The target is a putative peptidoglycan-binding domain-containing protein from Lysobacter: MKREQAEVIYLKRYWEPKGFCAIENLRTALMIYDWTITSGKAVREVQIVLAEEFSKNVPINNSMGKRTIDAINSVEDQGLLVQRIAVARKRYYTALTVDKDGRPNAKVKFLKGWHNRVDDCLRVSP

The starting antibody Fv, numbered sequentially along each chain: VH: QVQLVQSGAEVKKPGSSVKVSCKASGYTFKFYSMNWVRQAPGQGLEWMGWIIIYYDAKYYNPKFKGRVTITADKSTSTAYMELSSLRSEDTAVYYCARDDLDWIPAYWGQGTTVTVSS VL: DIVMTQSPDSLAVSLGERATINCRSSQSLDDSYGISDLEWYQQKPGQPPKLLIYKASIRESGVPDRFSGSGSGTDFTLTISSLQAEDVAVYYCFHSDEFPYTFGGGTKVEIK

Every structure here, and every gain, loss or neutral effect, is a computational estimate rather than a measurement.

Problem: How does the starting design, the first incumbent, respond to heavy Y55R in CDR-H2 with light D30E in CDR-L1?

Solution: The mutant is computed to be strongly unfavorable. Heavy Y55 lies against target R91, Y92 and A95, while light D30 only grazes target K112. The mutant cannot be placed reliably, but an arginine beside target R91 would plausibly trade aromatic packing for charge repulsion.

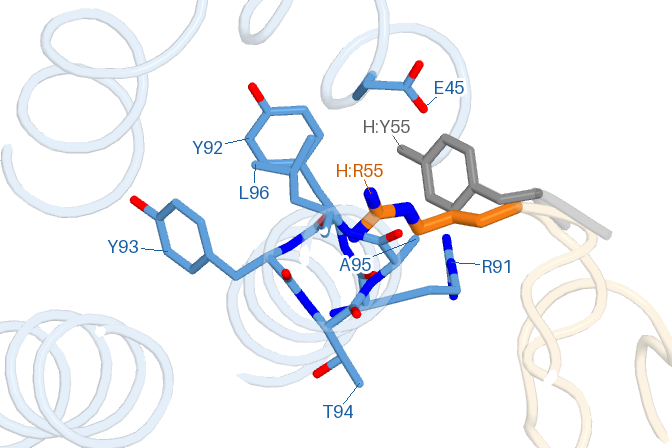
Heavy Y55R is overlaid on the incumbent's pose near target R91, Y92 and A95, with the old side chain gray, the new one orange and the target blue. Only one of the repeated predictions is pictured each time, with dashes for its possible hydrogen bonds; the discussion ignores those that don't recur across predictions.

Problem: What follows from light D31E and Y33F, both in CDR-L1?

Solution: The pair is computed to be unfavorable. Light F33 still rests against target D120 and R123 but lacks the hydroxyl that hydrogen-bonds to D120. Light D31 merely brushes target N116, whereas the longer glutamate approaches the like charge of target D119. Either effect could be responsible.

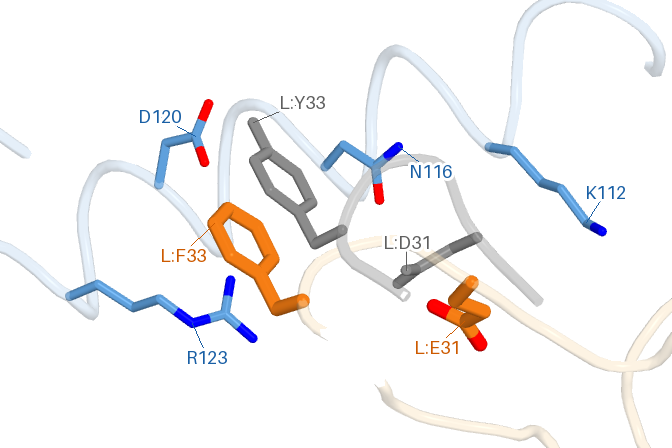
Light Y33F and D31E appear with target K112, N116, D120 and R123.

Problem: What happens with heavy F31Y in CDR-H1 and heavy W103D in CDR-H3?

Solution: Together they are computed to be highly unfavorable. Heavy F31 nestles against target I48, E52 and E53 and makes a backbone hydrogen bond to target R91. Heavy W103 covers target R91, T94 and H115. No dependable binding geometry emerges, so the cost of losing the indole or adding a hydroxyl remains conjecture.

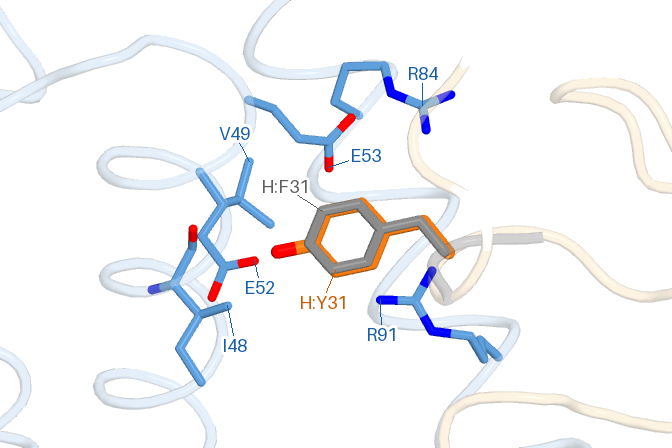
Heavy F31Y is overlaid on the incumbent's pose beside target I48, E52, E53 and R91.

Problem: How does heavy Y32W in CDR-H1 fare alongside light D30T?

Solution: This mutant is computed to be unfavorable. Heavy Y32 hydrogen-bonds to target R84, while tryptophan only leans against it. Light T30 gives up the faint contact with target K112, and nearby light S32 loses its hydrogen bond to target N116. The larger ring apparently fails to make up for these polar contacts.

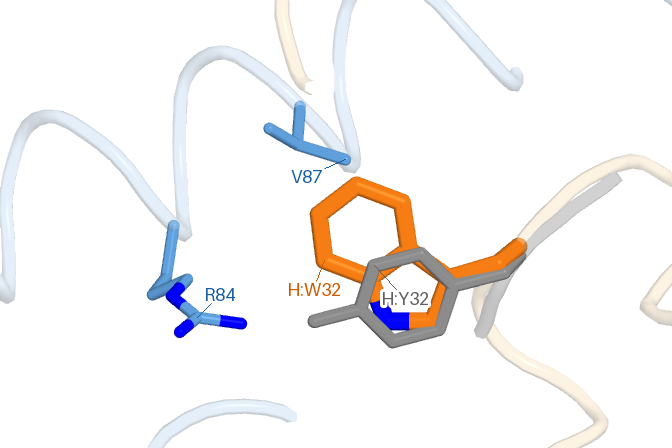
Heavy Y32W is shown with target R84 and V87.

Problem: What is the effect of heavy Y55K with light Y33A?

Solution: The effect is computed to be strongly unfavorable, and the mutant's placement is uncertain. Both replacements remove a ring from target helices, one at R91, Y92 and A95, the other at D120 and R123. The lysine may also be repelled by target R91.

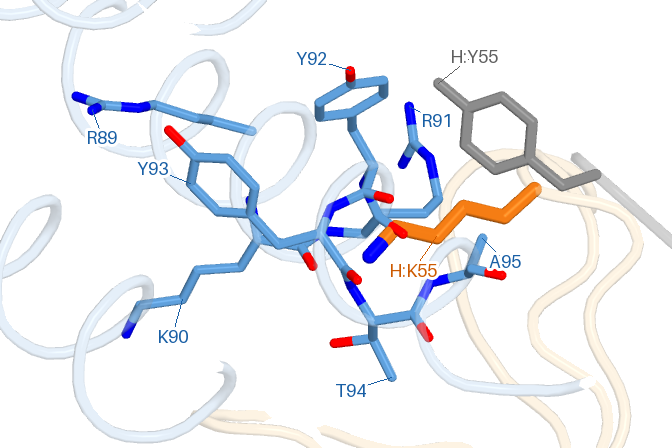
Heavy Y55K is superimposed on the incumbent's pose near target R91, Y92 and A95.

Problem: Where do heavy Y32K and the CDR-H2 replacement heavy Y59F leave the design?

Solution: They are computed to be about neutral, and the incumbent stays. Heavy K32 loses the hydrogen bond to target R84 and finds no lasting partner. At heavy 59, the ring shifts from target V98, R103 and P104 to T94 and V98, while heavy W103 loses contact with target R91. The bond to R84 therefore seems dispensable.

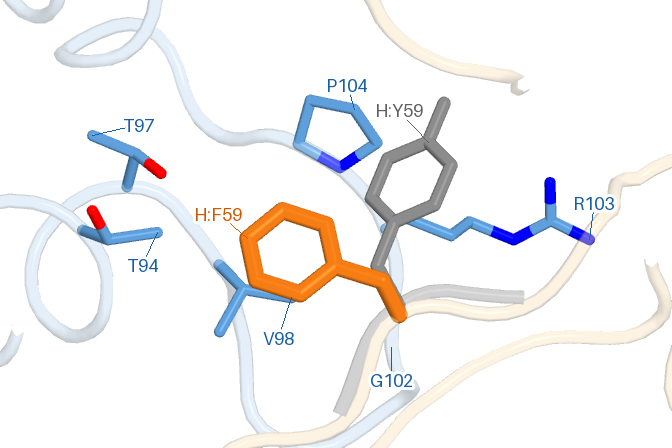
Heavy Y59F appears among target T94, V98, R103 and P104.

Problem: What comes of heavy I52P in CDR-H2 with heavy L101F in CDR-H3?

Solution: The combination is computed to be very unfavorable, with no trustworthy model of the complex. Heavy I52 fits against target R91, T94 and A95, whereas heavy L101 only skims target Q83. Proline might distort a loop rich in contacts, or phenylalanine might crowd its surroundings.

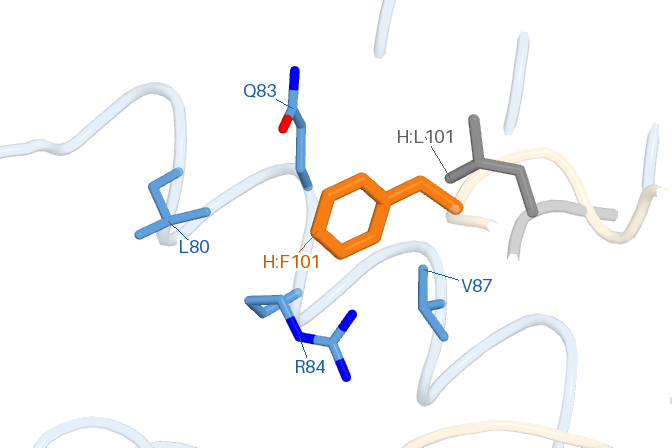
Heavy L101F is shown with target L80, Q83, R84 and V87.

Problem: How do the CDR-H1 replacements heavy K30E and Y32V compare with the incumbent?

Solution: They are computed to be strongly unfavorable. Heavy K30 forms a salt bridge with target E52, so glutamate would set acid against acid, and valine cannot reproduce the hydrogen bond from heavy Y32 to target R84. The new contacts are unresolved. Since the heavy Y32K mutant tolerates losing that bond, charge reversal is the likelier cause, though it is not tested alone.

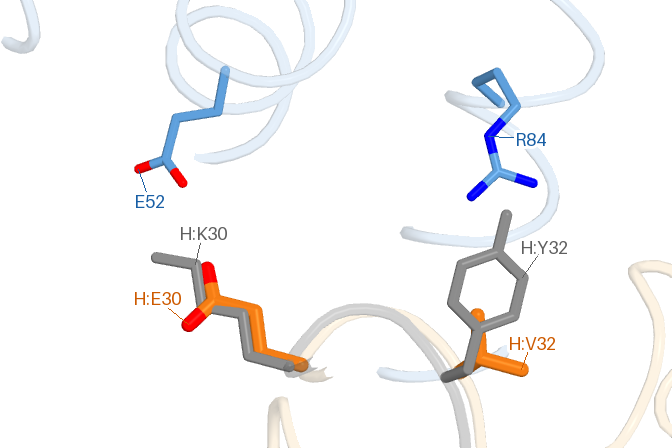
Heavy K30E and Y32V are overlaid on the incumbent's pose by target E52 and R84.

Problem: What does pairing heavy Y55P with heavy W103Y do?

Solution: The pairing is computed to be unfavorable. Heavy P55 retains target R91 and A95 but loses Y92. Heavy Y103 retains target R91 and T94, adding a hydrogen bond to T94, but loses H115. Heavy I52 also parts from target A95, and heavy Y54 exchanges contact with target R91 for a hydrogen bond to target R44. The new hydrogen bonds seem not to repay the lost packing.

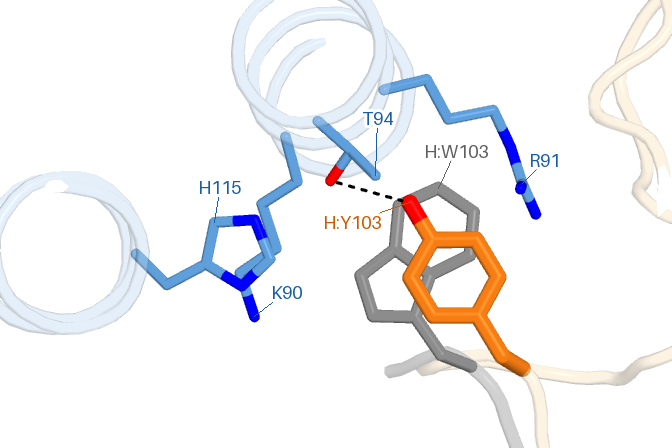
Heavy W103Y appears with target K90, R91, T94 and H115.

Problem: What results from heavy F31E with light Y33Q?

Solution: This pair is computed to be highly unfavorable and yields no reliable arrangement. Glutamate would bring negative charge to where heavy F31 meets target I48, E52 and E53, probably repelling both acids. Glutamine can hydrogen-bond, but lacks the flat face that light Y33 presents to target D120 and R123.

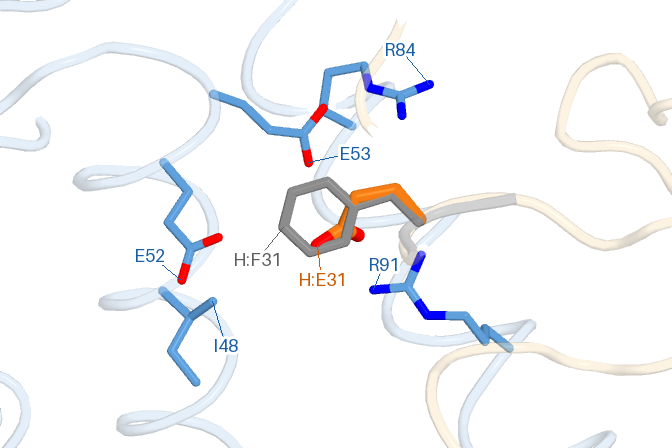
Heavy F31E is superimposed on the incumbent's pose near target I48, E52 and E53.

Problem: How does the design respond to light S32Y in CDR-L1 and light D97E in CDR-L3?

Solution: The change is computed to be roughly neutral and is not kept. Light S32 hydrogen-bonds to target N116, whereas tyrosine rests on N116 and bonds to target D120. Light E97 preserves the salt bridge to target K112, suggesting that either acid serves. Elsewhere, light Y33 gains contact with target D119, and heavy Y32 loses its bond to target R84.

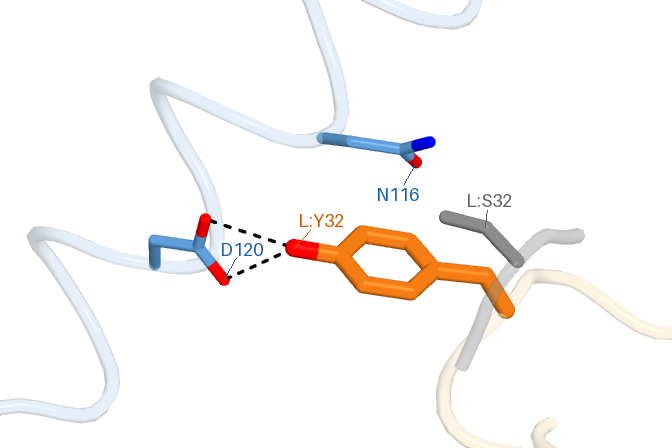
Light S32Y is shown with target N116 and D120.

Problem: What happens when heavy F31I accompanies light Y33W?

Solution: The mutant is computed to be strongly unfavorable. Heavy I31 keeps target E53 and the backbone bond to R91 but loses I48 and E52. Light W33 retains the tyrosine's contacts and adds target E4. The hydrogen bond to target E45 passes from heavy Y54, which now touches target I48, to heavy Y55. Light D31 gains a salt bridge to target R123, while light S32 loses its bond to target N116. Lost coverage at heavy 31 may matter, but these mixed changes do not fully explain so large a decline.

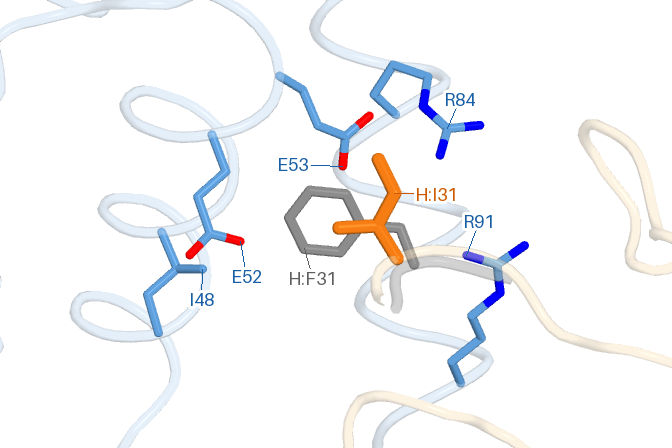
Heavy F31I appears with target I48, E52, E53 and R91.

Problem: What is the effect of light D31G with the CDR-L2 replacement light E60A?

Solution: The pair is computed to be favorable, and both replacements carry forward in a new incumbent. Glycine drops the marginal contact of light D31 with target N116, and light 60 has no persistent target contact before or after. Contacts do not explain the gain, though removing an acid near target D119 and D120 could help.

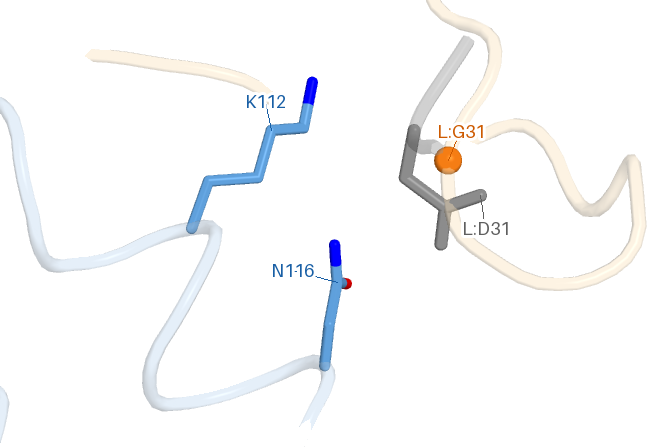
Light D31G is shown with target K112 and N116.

Problem: How do heavy F31H and Y55F fare on this incumbent?

Solution: They are computed to be very unfavorable, leaving the binding geometry uncertain. Histidine offers target I48, E52 and E53 a smaller, more polar ring, and phenylalanine removes a hydroxyl from the ring beside target R91, Y92 and A95. Aromatic character alone seems insufficient at one or both positions.

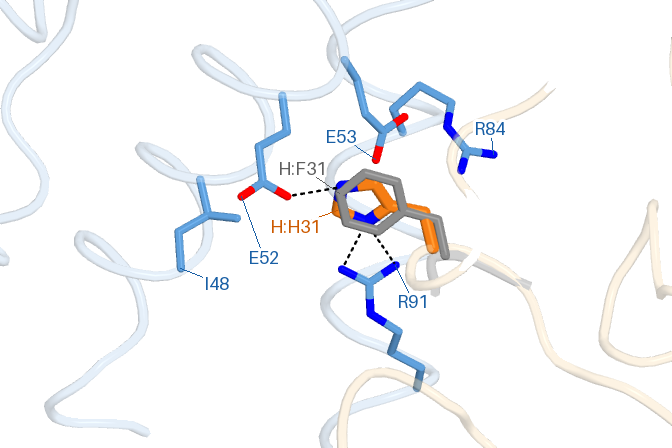
Heavy F31H appears beside target I48, E52, E53 and R91.

Problem: What follows from heavy Y55S with light Y33L?

Solution: The outcome is computed to be strongly unfavorable, and the mutant cannot be positioned with confidence. Serine is probably too small to span target R91, Y92 and A95. Leucine cannot make the tyrosine's hydrogen bond to target D120 and may fit less well against target R123.

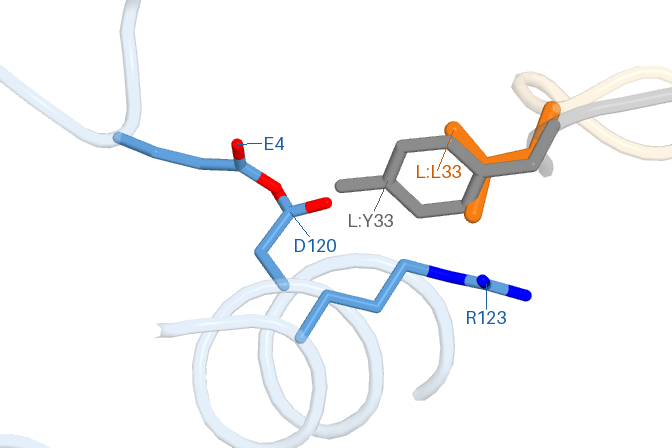
Light Y33L is overlaid on the incumbent's pose near target E4, D120 and R123.

Problem: What comes of heavy S33I in CDR-H1 with light S96N in CDR-L3?

Solution: This mutant is computed to be favorable and becomes the incumbent. Neither position holds a lasting target contact, before or after. However, heavy L101 now meets target V87, light Y33 reaches target D119, and light F99 touches target T94, while heavy D102 loses its salt bridge to target K90. The replacements may act indirectly by adjusting how the loops sit.

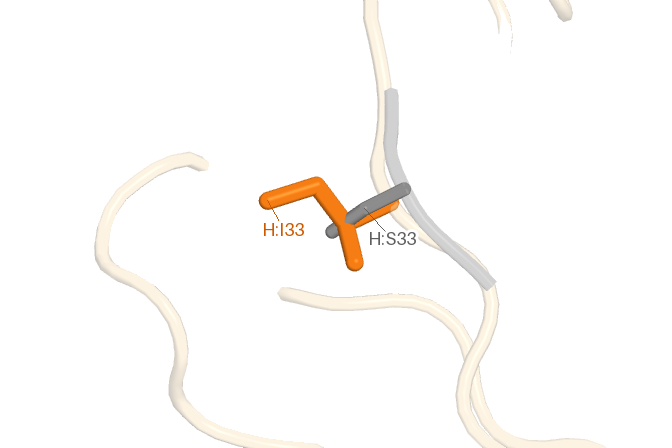
Heavy S33I is shown with no target residue near enough to draw.

Problem: What does heavy W103D do when paired with light F99A in CDR-L3?

Solution: The pair is computed to be unfavorable. The broad contact of heavy W103 with target K90, R91, T94 and H115 gives way to a salt bridge with R91, and light A99 no longer reaches target T94. Target R91 also gains a salt bridge from heavy D99 and contact with heavy I33. Charge pairing appears not to compensate for the two missing aromatic side chains.

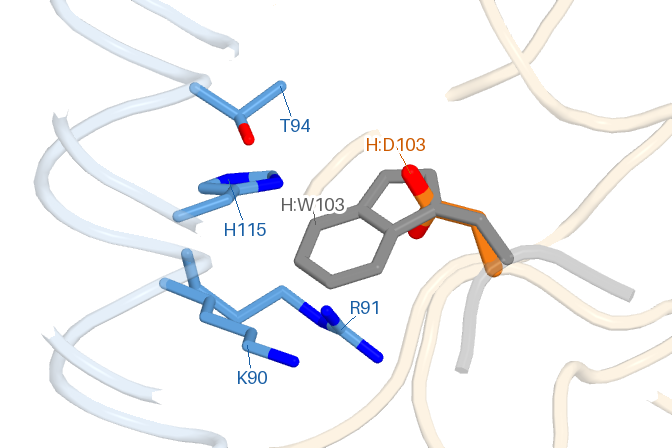
Heavy W103D appears with target K90, R91, T94 and H115.

The best design overall, computed to be favorable relative to the start, carries heavy S33I with light D31G, E60A and S96N: VH: QVQLVQSGAEVKKPGSSVKVSCKASGYTFKFYIMNWVRQAPGQGLEWMGWIIIYYDAKYYNPKFKGRVTITADKSTSTAYMELSSLRSEDTAVYYCARDDLDWIPAYWGQGTTVTVSS VL: DIVMTQSPDSLAVSLGERATINCRSSQSLDGSYGISDLEWYQQKPGQPPKLLIYKASIRASGVPDRFSGSGSGTDFTLTISSLQAEDVAVYYCFHNDEFPYTFGGGTKVEIK

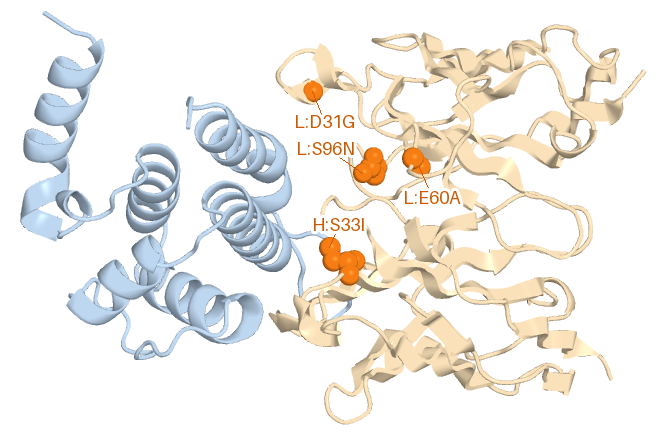
The final complex shows the target in pale blue and the binder in pale orange, with side chains that differ from the start as orange spheres.

The predictions favor a binder that lays aromatic and hydrophobic side chains along the target helix bearing R91, T94 and A95. In the confidently modelled final interface, heavy W50, I52, Y55 and W103 and light F99 cover this stretch, flanked by heavy F31 at target E52 and E53 and heavy L101 at target R84 and V87. Heavy Y59 and Y60 meet the target loop from V98 to P104.

Around this core, the favored polar contacts are a positive heavy K30 for target E52, heavy Y54 for target E45, light S32 for target N116, light Y33 for target D120, and an acid at light 97 for target K112. Heavy 32 and 59 and light 32 tolerate some variation.

The predictions favor keeping phenylalanine at heavy 31, tryptophan at heavy 103, and tyrosine at heavy 55 and light 33, although each is only ever replaced alongside another residue. They disfavor like charges near target E52, R91 or D119, and trading broad ring contacts for salt bridges or hydrogen bonds. The computed gains come from leaving the contact residues intact and changing positions with little or no direct contact with the target.